# Substitutions in an antibody against a DUF2958 protein

The target is a bacterial DUF2958 domain-containing protein: MKLMTQEIRRLLPPLDSPAGQGGDAVAYAKYFTPDSSWSWWAVSFDGEDTFFGLVQGLETELGYFSLAELQSLRGPMGLAVERDLYWRPQPLREIAPDLFRRDPTERNPPGDHPARSPHVPNPT

The starting antibody Fv, its heavy (HC) and light (LC) chains each numbered sequentially: VH: EVQLVESGGGLVQPGGSLRLSCAASGFLFYMLTMNWVRQAPGKGLEWVGQIKSELKGYTTHYAESVKGRFTISRDDSKNSLYLQMNSLKTEDTAVYYCARNGRGSNSIGYWGQGTTVTVSS VL: DIVMTQTPLSLSVTPGQPASISCKSSQSLVAKYGRKFLNWVLQKPGQSPQRLIYEASFRSSGVPDRFSGSGSGTDFTLKISRVEAEDVGVYYCMQSYSSYTFGQGTKLEIK

Structure prediction before any mutation:
Amino acid sequence: MKLMTQEIRRLLPPLDSPAGQGGDAVAYAKYFTPDSSWSWWAVSFDGEDTFFGLVQGLETELGYFSLAELQSLRGPMGLAVERDLYWRPQPLREIAPDLFRRDPTERNPPGDHPARSPHVPNPT
Amino acid sequence: EVQLVESGGGLVQPGGSLRLSCAASGFLFYMLTMNWVRQAPGKGLEWVGQIKSELKGYTTHYAESVKGRFTISRDDSKNSLYLQMNSLKTEDTAVYYCARNGRGSNSIGYWGQGTTVTVSS
Amino acid sequence: DIVMTQTPLSLSVTPGQPASISCKSSQSLVAKYGRKFLNWVLQKPGQSPQRLIYEASFRSSGVPDRFSGSGSGTDFTLKISRVEAEDVGVYYCMQSYSSYTFGQGTKLEIK
């Protein structure tokens, strides 16, 4: 299965572009292990190998992950990483709301989110 | 559930050797960078070193204070991390923590309960 | 070796009041693509350390939103908007840019 397609490559902004967006950053692709509990949501890409996004297993955190490493990774039963073919782009806050709660004393950042983000139920 | 359980601590004389172990469970151990961190009695935290995943060549790095005396290794088939400590000094007396990096970050994301090493005459 | 300097080394705070801890590094912790290799760790009395903040400003899972991290270059700050009794312990900054090093720690106590 192809993890990187021309469509996904075109959608992913440069690696540093989501700086300051927090939970408003949009995940354009989801990868997962079919034989374990790991998931990766890609927000940005350096055009070569490095994604930035959300990494989930027993715990969920922001991080960087490699396309080449995802392509070579095998789960406990030897299954390769798959791409979620039904993934609809959505903000990180919809995926992991507890990570992106704002402190009530913090000023709201200025600026608007570009055009309407797709809505999907938060998978858990 | 993520667990890191250290063992092998004890009392040892200066110049002696000791091997610490850390049993990991609840995550894909082979994918993650593992660390040792220590804390001398009444003192702050000090990083000892790390070992990276097989995909990153099992590369090791050490703090200058332990380089040449301590060796970090891992056995991915046993989900185990090891610290071989040789030529021990009284200043090596500390609680030693097994610690895992975060997923996709260089931060230390999860810590064990620690095991105590006492180097004394 | 990157030296990490925390101020203050001790804080005594009335419950409900804010707290702020500064961490300065001897060299920039900002790398390629703007990554910030500065982390905050809390050690509560009698417990193992736990990660609070990574990449300067990302909260770890389960960390209350009254904790926030900021900064860039060599200057970083941890803020607690409203201190609670459970926040007592020693706070360490840690650089993960190269051979990891910790600050000296800041002991936070309730007044």

Every structure and binding outcome described here is computed, not measured.

## Step 1: HC Leu32Phe and Leu55Ala

HC Leu32 rests against target Trp38, and HC Leu55 against target Glu69. What happens when the first grows and the second shrinks?

Result: The pair is predicted to impair binding. No reliable pose emerges, so neither substitution can be singled out.

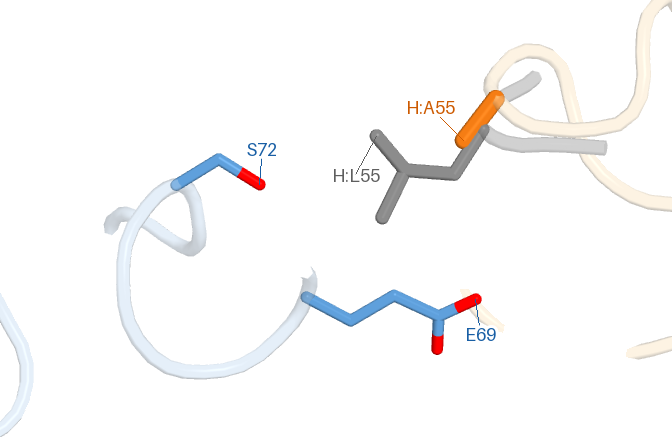
HC Leu55Ala overlaid on the baseline pose, with the old side chain gray, the new one orange, and target Glu69 and Ser72 blue. Dashes in these pictures mark polar contacts in a single prediction; the text counts only contacts that most of the models share.

## Step 2: LC Tyr54Phe

Framework residue LC Tyr54 touches target Glu61 and Leu62 and hydrogen-bonds to the latter's backbone. What does removing its hydroxyl do?

Result: The substitution is computed to be unfavorable. The pose becomes uncertain, plausibly because phenylalanine cannot make that bond.

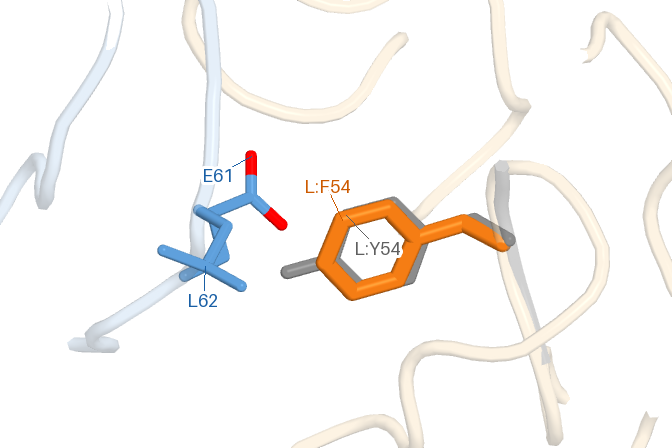
LC Tyr54Phe overlaid on the baseline pose, beside target Glu61 and Leu62.

## Step 3: HC Gly102Glu

HC Gly102, in CDR-H3, grazes target Glu61. How does glutamate fare here?

Result: It is predicted to impair binding, and no dependable pose is found. Crowding may be responsible, perhaps with repulsion between acids.

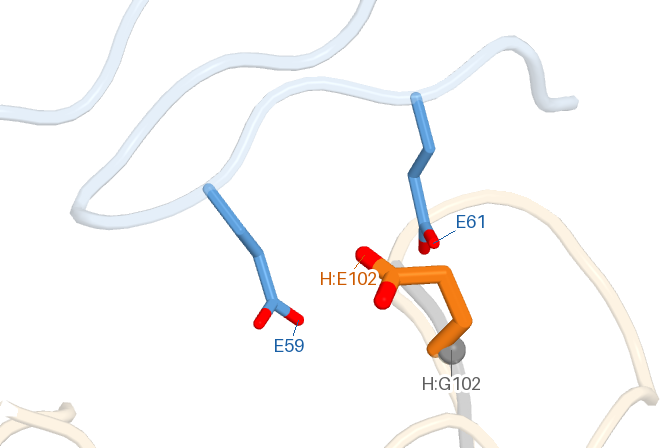
HC Gly102Glu overlaid on the baseline pose, beside target Glu59 and Glu61.

## Step 4: HC Gly104Ala

HC Gly104, in CDR-H3, hydrogen-bonds backbone to backbone with target Tyr64. What does adding a methyl group do?

Result: Alanine is predicted to improve binding and joins the baseline. In a shifted pose it keeps that bond, contacts target Val55, Glu61 and Gly63, and bonds to Glu61 through its backbone. The methyl probably fills a small gap, although LC Tyr54 stops packing against target Leu62.

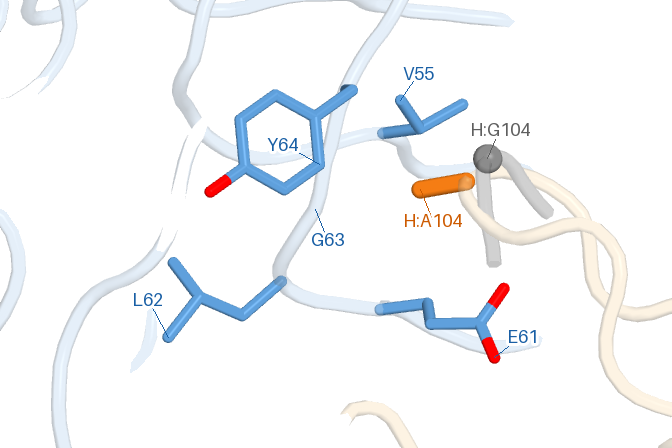
HC Gly104Ala among target Val55, Glu61, Gly63 and Tyr64.

## Step 5: HC Arg103Pro and LC Gly34Asn

HC Arg103 lies against target Trp38 and Val55, salt-bridges Glu59 and bonds through its backbone to Glu61. LC Gly34, in CDR-L1, has no consistent contact. How do proline and asparagine compare?

Result: Together they are computed to be strongly favorable, and both enter the baseline. The pose shifts: proline contacts target Trp38, Val55, Glu59 and Glu61, and the HC Ser105 backbone bonds to Glu61. Asparagine finds no steady partner. Proline may stiffen the loop usefully, but its effect is not isolated.

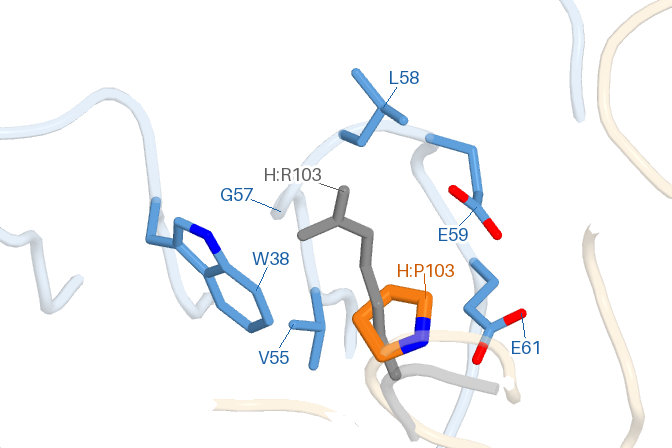
HC Arg103Pro among target Trp38, Val55, Glu59 and Glu61.

## Step 6: HC Lys56Tyr and Gly102Tyr

HC Lys56, in CDR-H2, salt-bridges target Glu69, while HC Gly102 brushes target Glu59 and Glu61. What if both become tyrosine?

Result: This is predicted to impair binding greatly, leaving no trustworthy pose. Lost charge pairing, crowding or both could explain it.

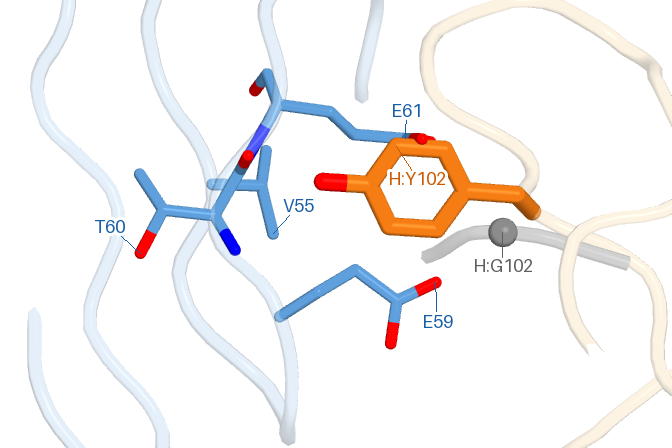
HC Gly102Tyr overlaid on the baseline pose, near target Val55, Glu59 and Glu61.

## Step 7: HC Leu55Thr and Ala104Phe

HC Leu55 now touches target Leu73, and HC Ala104 sits against target Val55, Glu61 and Gly63. What do threonine and phenylalanine bring?

Result: The combination is computed to be strongly unfavorable. Threonine only grazes target Glu69. Phenylalanine contacts target Trp40, Val55 and Phe65 but loses alanine's backbone bonds, and HC Met31, Leu32 and Pro103 shed contacts as the pose shifts. The ring may be too large, though threonine could contribute.

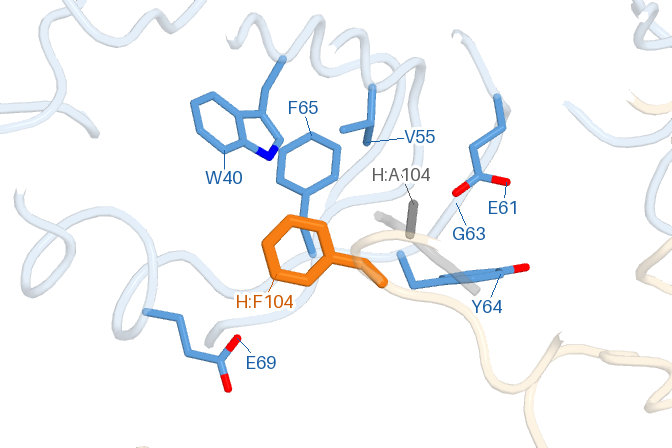
HC Ala104Phe among target Trp40, Val55, Tyr64 and Phe65.

## Step 8: HC Pro103Lys

HC Pro103 nestles against target Trp38, Val55, Glu59 and Glu61. How does a flexible, positive side chain compare?

Result: Lysine is predicted to impair binding. It keeps the Trp38 and Val55 contacts and bonds to Glu61 through its backbone, but forms no salt bridge. HC Ser105 loses its backbone bond, suggesting that loop shape matters more here than charge.

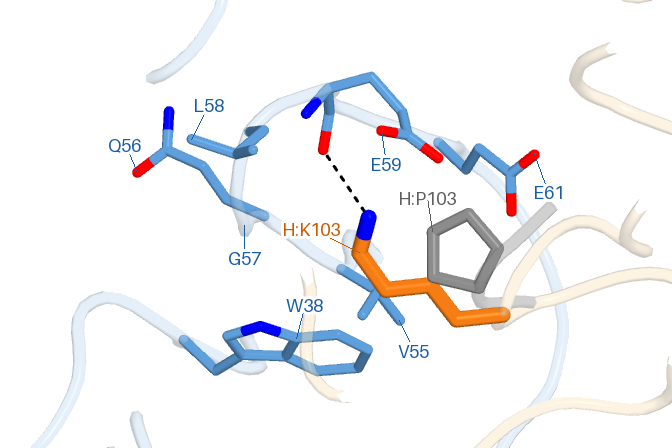
HC Pro103Lys among target Trp38, Val55, Glu59 and Glu61.

## Step 9: HC Gly109Ser

HC Gly109, in CDR-H3, just reaches target Glu59. What does a small polar side chain do?

Result: Serine is computed to be favorable and joins the baseline. It hydrogen-bonds to Glu59, which also gains a salt bridge from LC Arg51, while HC Ala104 stops packing against target Glu61. The hydroxyl may position Glu59 for that bridge.

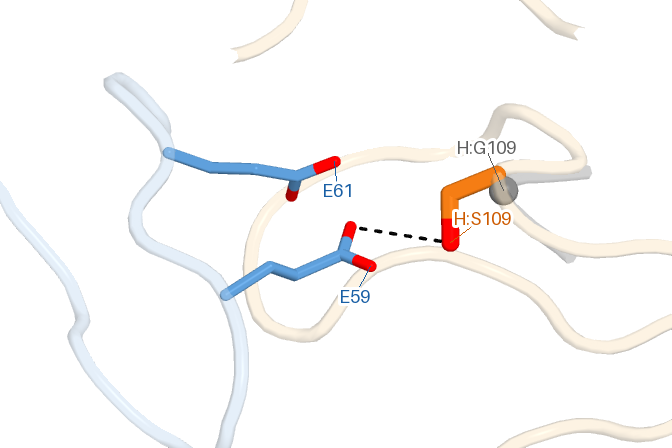
HC Gly109Ser beside target Glu59 and Glu61.

## Step 10: HC Ile108Leu

HC Ile108, in CDR-H3, makes no lasting target contact. Does moving its branch point matter?

Result: The substitution is predicted to impair binding. Leucine also lacks steady contact, so the effect is probably indirect. HC Ala104 regains its Glu61 packing, but HC Leu32 leaves target Trp38, and salt bridges from LC Arg51 to target Glu59 and LC Asp65 to target Arg101 disappear.

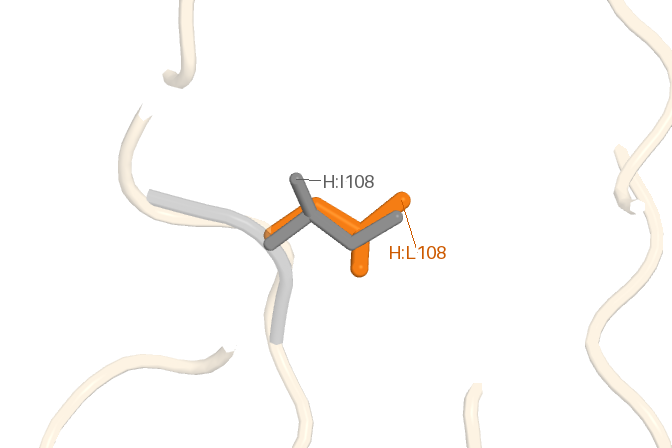
HC Ile108Leu, with no target residue close enough to draw.

## Step 11: HC Leu55Gly and LC Asn34Asp

HC Leu55 now leans on target Ser72, and LC Asn34 has no regular partner. What follows from removing one side chain and making the other acidic?

Result: The pair is computed to be unfavorable. Glycine merely skims target Glu69, and aspartate target Pro121. Lost leucine packing is a possible cause, but the effects cannot be separated.

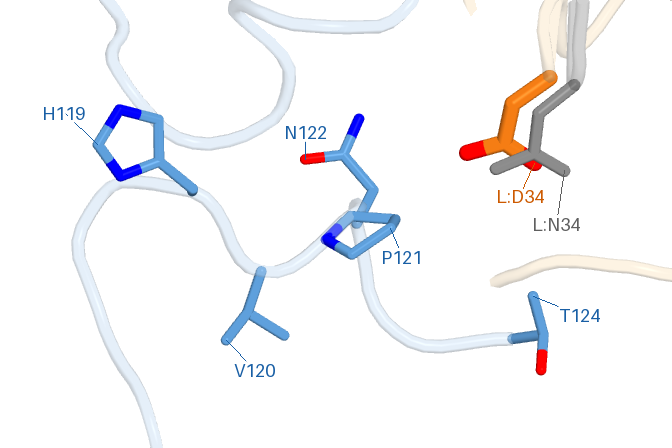
LC Asn34Asp near target His119, Pro121 and Asn122.

## Step 12: HC Tyr30Asn

HC Tyr30, in CDR-H1, hydrogen-bonds to the backbone of target Arg74. How does a shorter polar residue fare?

Result: Asparagine is predicted to impair binding. It holds no stable contact, probably for lack of reach, and HC Leu32 parts from target Trp38.

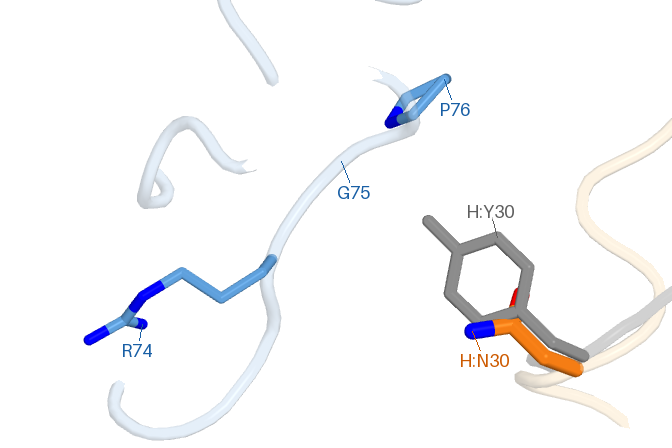
HC Tyr30Asn beside target Arg74, Gly75 and Pro76.

## Step 13: LC Tyr54Met

LC Tyr54 contacts target Glu61 and bonds to the Leu62 backbone. What does flexible, nonpolar methionine do?

Result: It is computed to be unfavorable. Methionine touches both residues without the hydrogen bond, and LC Arg51 loses its bridge to target Glu59, although HC Ala104 regains Glu61 packing. As with phenylalanine, the missing hydroxyl is the likely cause.

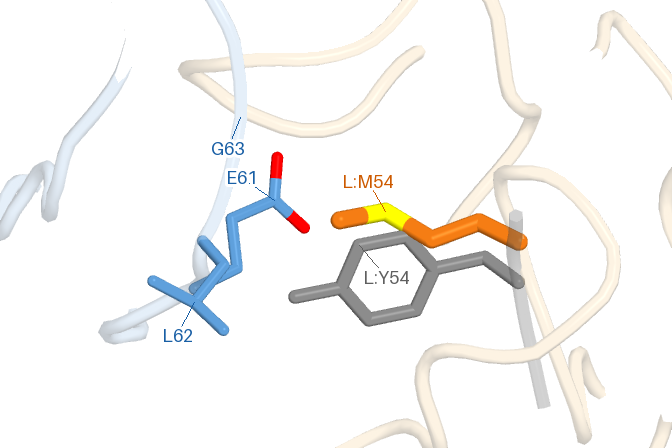
LC Tyr54Met beside target Glu61, Leu62 and Gly63.

## Step 14: HC Tyr30Gln

Glutamine is longer than asparagine. How does it compare with HC Tyr30, which bonds to target Arg74?

Result: It is predicted to impair binding greatly. Glutamine only brushes Arg74, while HC Leu32 loses target Trp38 and LC Arg51 its Glu59 bridge. Neither amide seems to match tyrosine's rigid reach, though the contacts do not clearly explain the size of this loss.

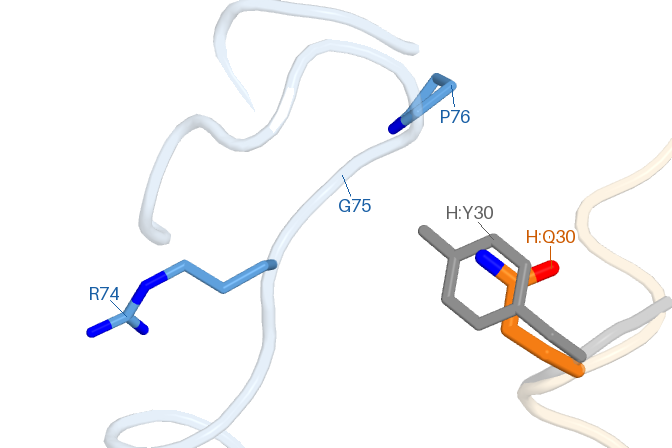
HC Tyr30Gln beside target Arg74, Gly75 and Pro76.

## Step 15: HC Gly102Phe

HC Gly102 lightly touches target Glu59 and Glu61. What happens with a nonpolar ring here?

Result: Phenylalanine is computed to be strongly unfavorable. It contacts target Trp38, Val55, Glu59 and Glu61, but the pose shifts: HC Pro103 loses Val55 and Glu59, and HC Met31 loses target Trp40. The ring apparently competes for proline's place.

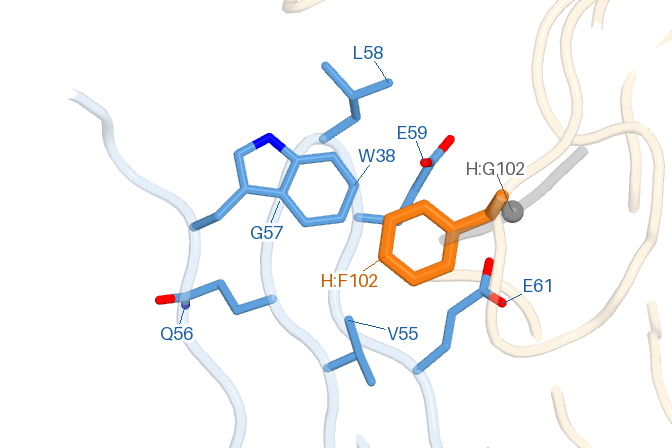
HC Gly102Phe among target Trp38, Val55, Glu59 and Glu61.

## The final design

The best design carries HC Arg103Pro, Gly104Ala and Gly109Ser with LC Gly34Asn. Together they are predicted to improve binding greatly over the start, with a confidently modelled interface.

Its sequence: VH: EVQLVESGGGLVQPGGSLRLSCAASGFLFYMLTMNWVRQAPGKGLEWVGQIKSELKGYTTHYAESVKGRFTISRDDSKNSLYLQMNSLKTEDTAVYYCARNGPASNSISYWGQGTTVTVSS VL: DIVMTQTPLSLSVTPGQPASISCKSSQSLVAKYNRKFLNWVLQKPGQSPQRLIYEASFRSSGVPDRFSGSGSGTDFTLKISRVEAEDVGVYYCMQSYSSYTFGQGTKLEIK

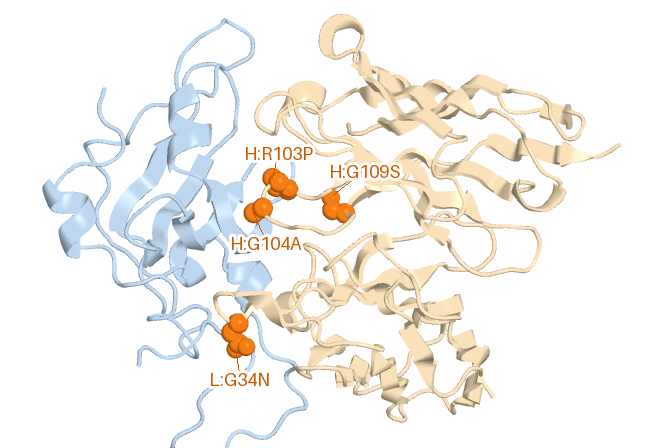
The final complex, with the target pale blue, the binder pale orange and the substituted side chains as orange spheres.

## What this target wants

The predictions favor compact CDR-H3 residues against target Trp38, Val55 and the stretch from Glu59 to Tyr64: glycine at HC 102, proline at 103, alanine at 104 with its backbone bonds, and serine at 109. HC Arg100 and LC Arg51 supply positive partners for this acidic patch.

Around that core, they favor tyrosines at HC 30 and LC 54 that bond to the target backbone. In the model, HC Met31 and Leu32 provide hydrophobic cover for target Trp38, and HC Lys56 pairs with target Glu69.

The predictions argue against larger residues at HC 102, lysine at 103, leucine at 108 and probably a ring at 104. Replacing HC Leu32, Leu55 or Lys56 also looks unfavorable, though these change only in paired substitutions.